# A nanobody against a Bacillaceae stress protein

Target, a stress protein from Bacillaceae: MNFCSNKYKNYPWQHIVFFKFNEKSTNEYEQCLLDVLLSFKKTIPGIIELTAAFNDTDELDRIQGFRLGLQIIFENKQSLIEYAMNPNHLYFQKQLGPVFENAIVVDYPLKYEKKK

Starting nanobody, numbered sequentially along the chain: QVQLQESGGGLVQAGGSLRLSCAASGSIFSGDVMTWYRQAPGKQREWVATMVSPDDFKYASSVEGRFTLSRDNAKNTVYLQMNSLKPEDTAVYYCNLIRNAEHYWGQGTQVTVSS

Computed backbone of the complex, before any changes:
């Protein structure tokens, strides 16, 4: 038995990425990467909200080398899918490649529970 | 500031082929990303294909297997080889270049595929 609505909803989608850079990176290069990420709001359709910044935590033993964070809320899943192949995103990936070591990626829908 | 010029459009019967050219006014840098878009009358501009690097090409599902990107570094030119053309491929084709997070556009070249 399904106690929940089966009506499919077009939820916004959260996309979160943390970046770790290799030893070829410099502070100046990483600033350029951040600037490209920040430009996505104006250049890539379907973005409700975008934040990006360097990791500024005092919990230094917990950063595990991840220095740059990106958070995007897309209008829907389709917008996230189209983002993956958007030339502005591909341009970013191209600039990232030489200094890239690893990333953590988390994607999830922004579902809300029914009001009581 | 780079300028882009498309050429090679025209009228062709379905099943035919065309090669589009996008000539840049200067060198194409290793960091540049070049993209073909198309726009049919009354429709939104549609992504067609992107050359991320000389060895990395991405294609829209509607054209994959039929369209092929290539480049001639000596001529600062990117090509879009379009095979097995369909009436649905009829559009103005635009070349785009991203450099330093800025977009540069050509003026477009018309492709018309008759049935």
């Amino acid at each position: 038995m399904n106690f929940c609505s089966n009506k499919y909803k077009n939820y916004p989608w959260q996309h979160i990425v943390f970046f770790k850079f290799n030893e070829k990176s410099t502070n100046e290069y990483e600033q350029c990467l951040l600037d490209v990420l920040l430009s996505f709001k104006k250049t890539i359709p379907g973005i409700i909200e975008l934040t990006a910044a360097f990791n500024d935590t005092d919990e230094l033993d917990r950063i595990q080398g991840f220095r740059l964070g990106l958070q995007i809320i897309f209008e829907n899943k389709q917008s996230l899918i189209e983002y993956a192949m958007n030339p502005n995103h591909l341009y970013f990936q191209k600039q990232l490649g030489p200094v890239f070591e690893n990333a953590i990626v988390v994607d999830y829908p922004l579902k809300y529970e029914k009001k009581k | 500031q780079v300028q882009l010029q498309e050429s090679g459009g025209g009228l062709v019967q379905a099943g035919g082929s065309l090669r589009l050219s996008c000539a840049a006014s200067g060198s194409i840098f290793s960091g540049d990303v070049m993209t073909w878009y198309r726009q049919a009358p009354g429709k939104q501009r549609e992504w067609v294909a992107t050359m991320v690097s000389p060895d990395d090409f991405k294609y829209a599902s509607s054209v994959e297997g039929r369209f092929t990107l290539s480049r001639d570094n000596a001529k600062n030119t990117v090509y879009l080889q379009m095979n097995s053309l369909k009436p649905e491929d009829t559009a103005v084709y635009y070349c785009n270049l991203i450099r330093n997070a800025e977009h540069y556009w050509g003026q477009g070249t018309q492709v018309t595929v008759s049935s």

Every structure here is a model, and every verdict on binding comes from computation rather than experiment.

## CDR1 and CDR2 along the target helix

The first step, S30L+D32W+V33T, ranked far lower than the starting nanobody. In CDR1, Ser30 and Asp32 had made backbone hydrogen bonds to the target's Lys94, while Val33 rested against its Tyr91. The variant could not be placed reliably on the target. Two bulky hydrophobic side chains may have disturbed the loop, but the three mutations could not be judged separately.

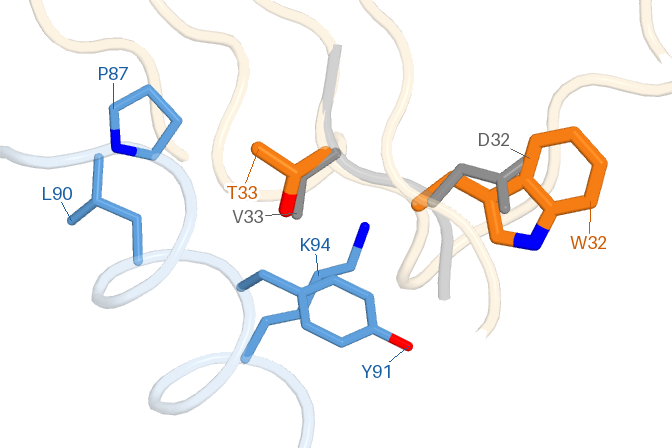
V33T and D32W laid onto the parent's pose near target Pro87, Leu90, Tyr91 and Lys94, with old side chains gray, new ones orange and target residues blue. Each close-up shows one of several predicted models, with close polar atoms joined by dashes; the discussion ignores those that don't recur across predictions.

S53D, in CDR2, ranked higher and became the parent sequence. Ser53 had only grazed the target's Lys94, whereas Asp53 formed a salt bridge with it. A carboxylate beside a lysine already held by backbone hydrogen bonds was a plausible source of the gain.

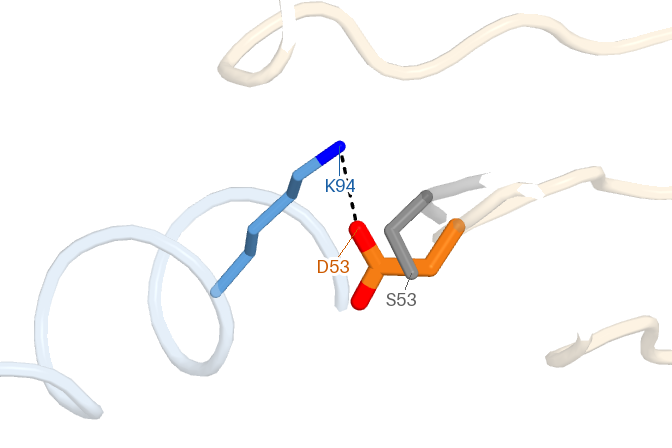
S53D beside target Lys94.

For K58A, also in CDR2, the predicted effect was strongly negative. Lys58 had lain against the target's Met85 and Leu90, and alanine scarcely reached either. Lysine carries a long hydrocarbon stem beneath its charge, and that stem probably served as a cover for this hydrophobic patch.

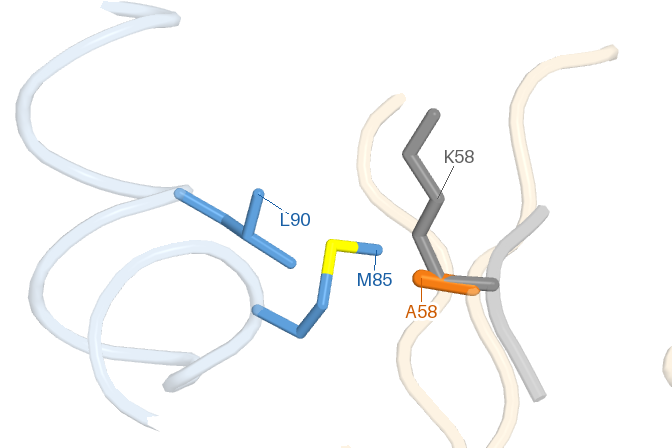
K58A with target Met85 and Leu90.

## The tip of CDR3

A101V ranked lower than the parent sequence. Ala101 had made a backbone hydrogen bond to the target's Tyr91; valine gave this up and packed against the target's Val36. The branched side chain may have shifted the loop at a cost that the new hydrophobic contact did not repay.

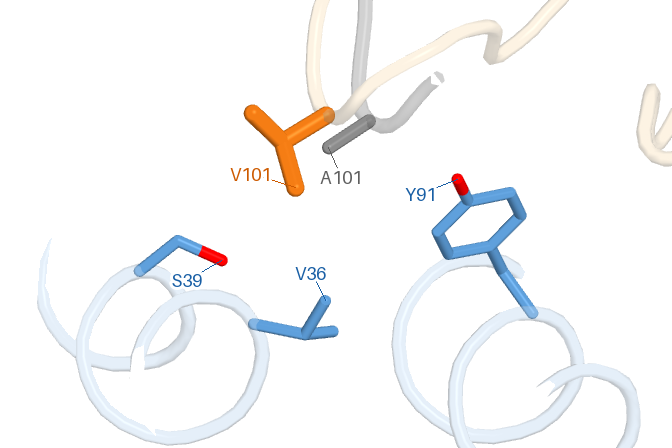
A101V among target Val36, Ser39 and Tyr91.

With A101S the predicted effect was neutral, and alanine stayed. Serine preserved the backbone hydrogen bond to the target's Tyr91. Taken with the valine result, this suggested that small size mattered more here than polarity.

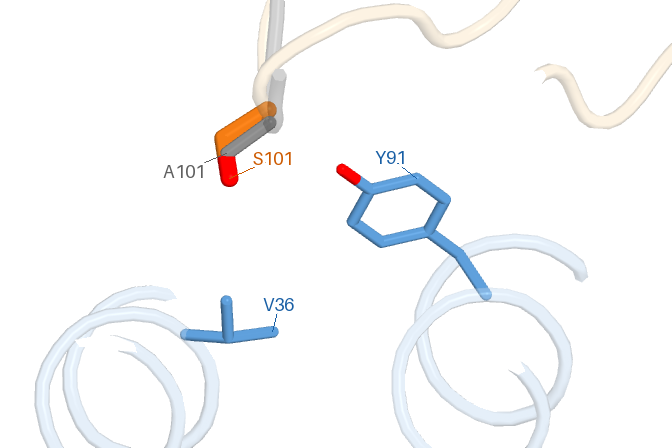
A101S near target Val36 and Tyr91.

## The face from Pro87 to Gln95 of the target

The next step, S30P+V33A+D53V, ranked far lower and yielded no trustworthy binding mode. Proline constrained the backbone where Ser30 had bonded to the target's Lys94, alanine shortened the side chain that met its Tyr91, and valine removed the charge that paired with Lys94. Any of these could have contributed.

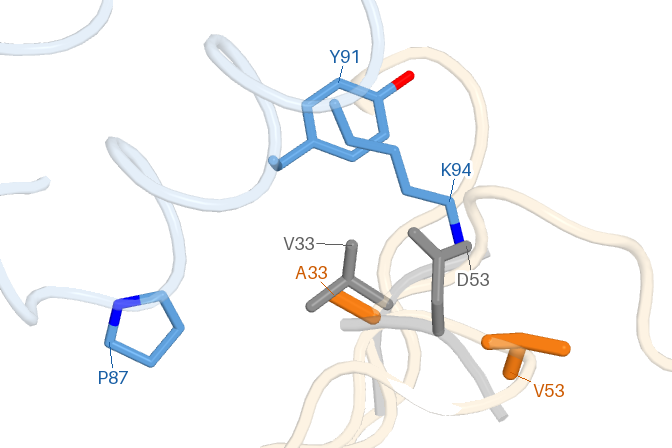
V33A and D53V laid onto the parent's pose, with target Pro87, Tyr91 and Lys94.

G31E+T35M+I98A had a large negative predicted effect, again without a dependable model of the complex. In CDR1, Gly31 had made a backbone hydrogen bond to the target's Gln95 and Thr35 had touched its Pro87; in CDR3, Ile98 had covered Pro87 and Tyr91. Enlarging two residues while trimming the third may have spoiled a close fit.

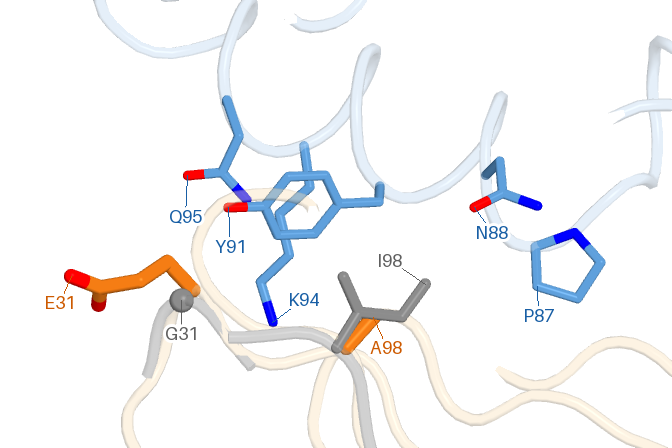
I98A and G31E laid onto the parent's pose, with target Pro87, Asn88, Tyr91, Lys94 and Gln95.

V33D alone ranked far lower. Val33 had packed against the ring of the target's Tyr91, and with aspartate there the nanobody found no convincing position. The likely reason was the cost of stripping water from a charged group in a nonpolar site. The acid that had helped at binder position 53 did not suit this one.

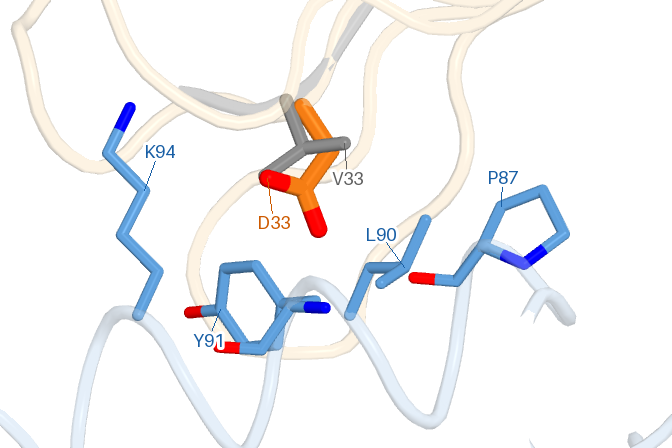
V33D laid onto the parent's pose among target Pro87, Leu90, Tyr91 and Lys94.

The predicted effect of G31A+K58L+R99S was also strongly negative. Ala31 retained the backbone bond to the target's Gln95, but Leu58 reached only Leu90, letting go of Met85, and Ser99 in CDR3 lost arginine's faint touch on Tyr91. Elsewhere the binder's Ile98 gained contact with Asn88, while its Trp47 left Pro87 and its Thr50 left Leu90. The thinner packing around Met85 and Leu90 echoed K58A, though the leucine was not tested alone.

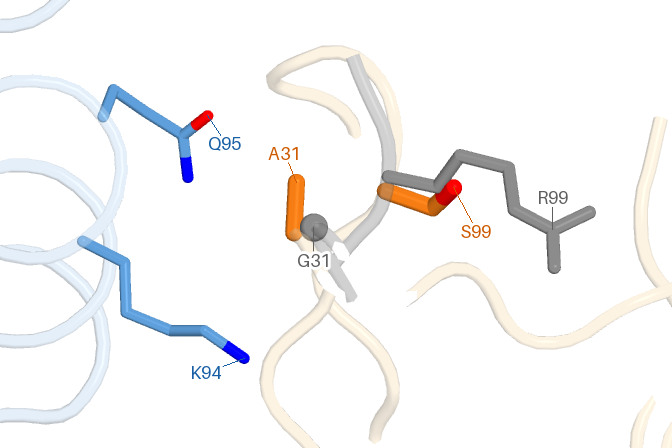
G31A and R99S, with target Lys94 and Gln95.

G31D+D53N+I98T ranked far below the parent sequence, and its placement was uncertain. Asparagine could not sustain the salt bridge to the target's Lys94, threonine offered Pro87 and Tyr91 a smaller, more polar surface than isoleucine, and aspartate put a charge beside the backbone bond to Gln95. Their shares of the loss remained unknown.

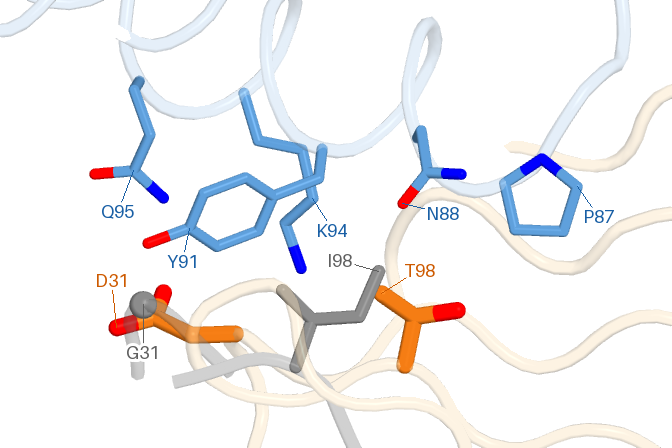
I98T and G31D, with target Pro87, Asn88, Tyr91, Lys94 and Gln95.

For D32W+D53Y+R99L, the predicted effect was heavily negative, with no reliable complex to inspect. Both binder aspartates that had engaged the target's Lys94, one through a backbone bond and one through charge, became large aromatics, and the arginine that had brushed Tyr91 became leucine. Crowding and loss of negative charge around Lys94 were both possible causes.

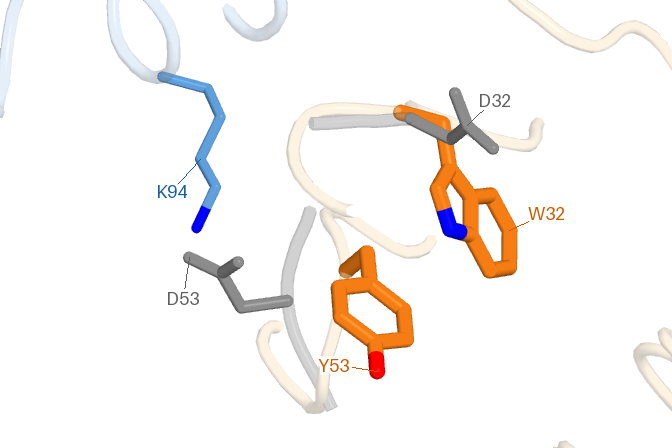
D53Y and D32W near target Lys94.

## Polar contacts and the edges of the site

G31S+F57L+H103N ranked higher and was carried forward, with Asp53, as the parent sequence. Ser31 kept the backbone hydrogen bond to the target's Gln95, Asn103 in CDR3 took over histidine's hydrogen bond to Asn88, and position 57 in CDR2 made no lasting contact before or after.

CDR3 also settled differently: Ile98 added packing on the target's Asn88, and Ala101 exchanged its bond to Tyr91 for contact with Val36. A similar exchange had accompanied the lower rank of A101V, so these contacts did not clearly explain the gain, and no single mutation could take the credit.

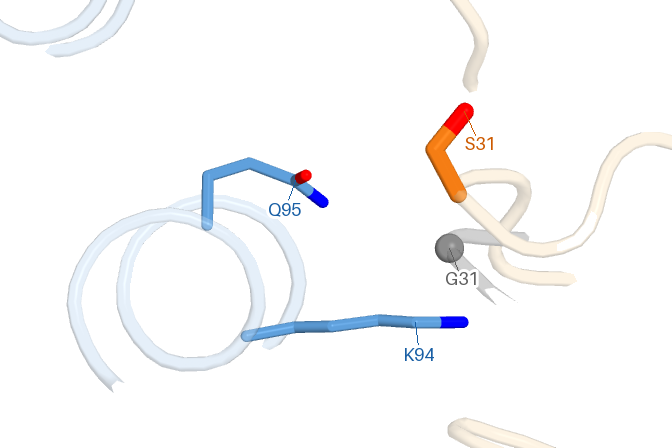
G31S beside target Lys94 and Gln95.

N100D, in CDR3, ranked about level with the parent sequence and was not adopted. Aspartate made the same backbone hydrogen bond to the target's Tyr91 as asparagine. The two are nearly identical in shape, and the bond seemed indifferent to the added charge.

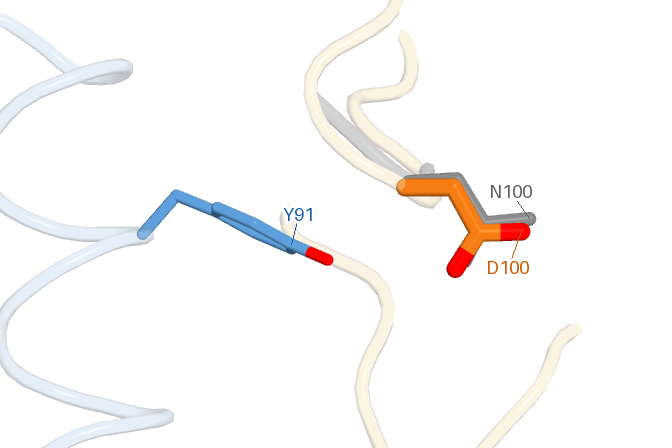
N100D beside target Tyr91.

V52R had a negative predicted effect. Like valine, arginine at this CDR2 position packed on the target's Leu90 and Lys94 and kept the backbone bond to Lys94; it even added a hydrogen bond to Gln93. The contacts alone therefore did not account for the drop. A positive charge next to Lys94, or the cost of ordering a long side chain, may have outweighed the new bond.

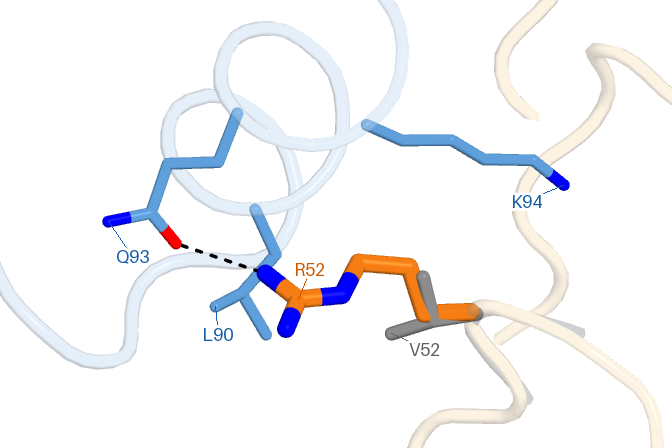
V52R with target Leu90, Gln93 and Lys94.

S31E+V33L+E102N ranked lower as well. Leu33 spread beyond the target's Tyr91 onto Pro87, Leu90 and Lys94, but Glu31 lost the backbone bond to Gln95 and only skimmed the surface. In CDR3, Asn102 gave up the salt bridge that Glu102 had made with the target's Lys42, and Ala101 came away from Val36. Whatever the wider packing offered, it apparently did not offset these losses.

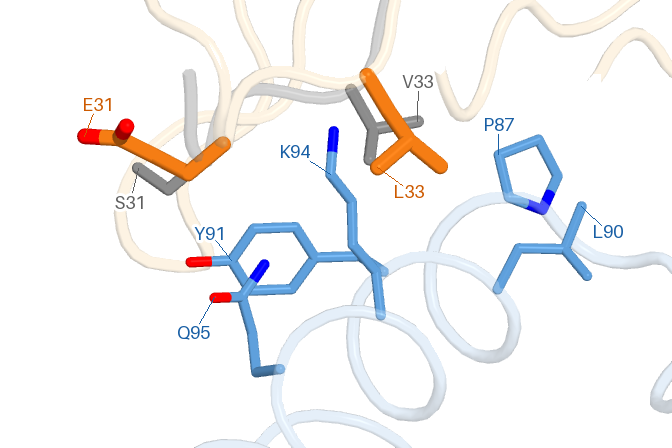
V33L and S31E, with target Pro87, Leu90, Tyr91, Lys94 and Gln95.

The predicted effect of S30T+K58M+N103V was sharply negative, and the model no longer settled on a credible arrangement. Threonine added branching at a backbone contact with the target's Lys94, methionine replaced the lysine lying over Met85 and Leu90, and valine lacked the side-chain amide to hydrogen-bond with Asn88. The step could not show whether methionine alone would have served.

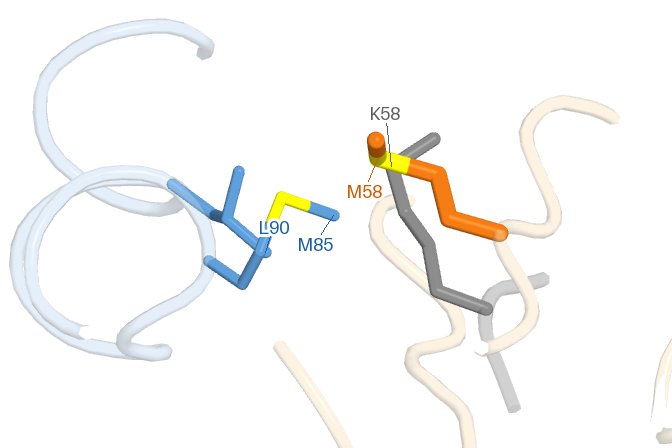
K58M with target Met85 and Leu90.

## The loops around target Tyr91 and Lys94

V33W ranked far lower than the parent sequence. Tryptophan touched the target's Leu90 and Lys94 as well as Tyr91, and the binder's Asn103 gained contact with Thr43. However, CDR1 lost its backbone hydrogen bonds from Ser30 and Asp32 to Lys94 and from Ser31 to Gln95. The indole probably wedged the loop off the helix. Together with V33D, this pointed to a site that favored a compact, nonpolar residue.

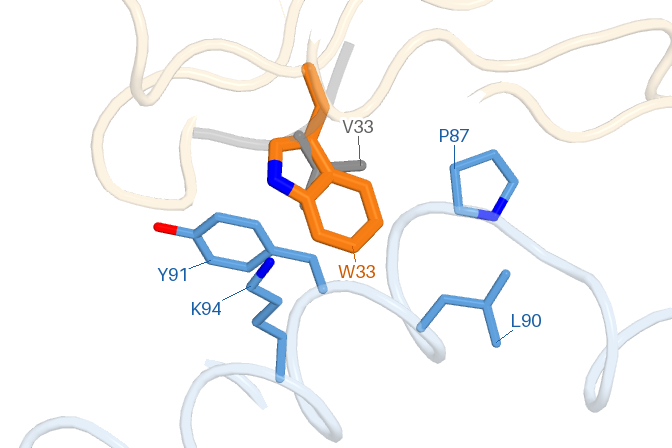
V33W among target Pro87, Leu90, Tyr91 and Lys94.

P54E, in CDR2, left the rank essentially unchanged, and proline was retained. Neither residue made a persistent contact with the target. The neighboring Asp53 did lose its salt bridge to the target's Lys94, a caution against attributing too much to that one pairing. The extra negative charge nearby may have compensated.

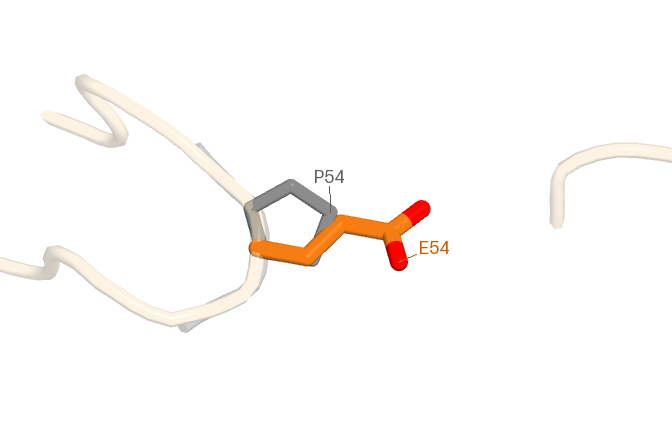
P54E, with no target residue close enough to be drawn.

V52G+I98A+N100W had a strongly negative predicted effect and gave no well-defined complex. Glycine removed the side chain that had packed on the target's Leu90 and Lys94, and alanine cut back the one covering Pro87, Asn88 and Tyr91. Tryptophan added bulk at the backbone bond to Tyr91. Lost packing and crowding were both plausible, but could not be told apart.

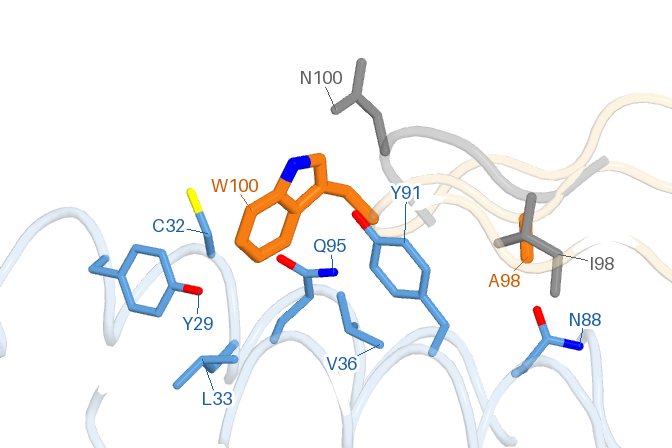
N100W and I98A, with target Tyr29, Cys32, Leu33, Val36, Asn88, Tyr91 and Gln95.

## The interface as a whole

The best design carried G31S+S53D+F57L+H103N. It ranked far higher than the starting nanobody, and its interface was predicted with moderate confidence.

Final sequence: QVQLQESGGGLVQAGGSLRLSCAASGSIFSSDVMTWYRQAPGKQREWVATMVDPDDLKYASSVEGRFTLSRDNAKNTVYLQMNSLKPEDTAVYYCNLIRNAENYWGQGTQVTVSS

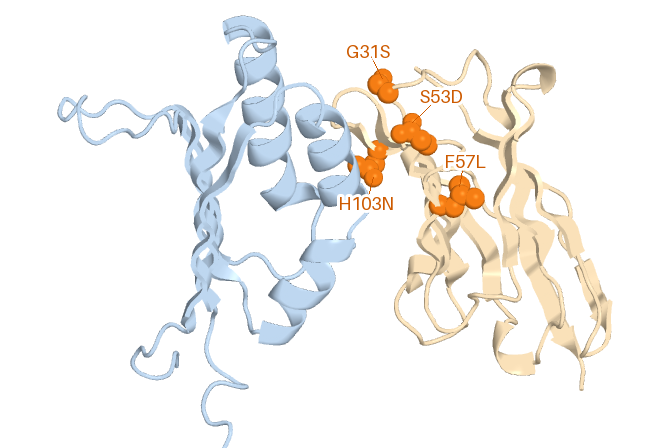
The whole final complex, with the target pale blue, the binder pale orange and side chains that differ from the start as orange spheres.

The predictions favored a binder that fitted closely over the target's helical face from Met85 to Gln95. Nonpolar packing came from the binder's Val33 on Tyr91, Val52 on Leu90 and Lys94, and Ile98 on Pro87, Asn88 and Tyr91. Thr35 and the framework residues Tyr37 and Trp47 surrounded Pro87, while Trp47 and the long stem of Lys58 covered Met85, with Lys58 also reaching Leu90.

Around this core, the models favored backbone hydrogen bonds from binder residues 30 to 32 to the target's Lys94 and Gln95, and an acid at position 53 near Lys94. In CDR3 they accepted asparagine or aspartate at 100 and a small residue at 101. Glu102 paired with the target's Lys42 and Asn103 bonded to its Asn88, although neither was tested alone.

The clearest things to avoid were an acid or a large aromatic at binder position 33, truncation of Lys58, arginine at 52 and valine at 101. Combinations that reduced Ile98 or put tryptophan at 32 also ranked far lower, with the blame less certain. Extra contacts were no guarantee of better predicted binding, particularly when they came at the expense of the hydrogen bonds holding CDR1 against the helix.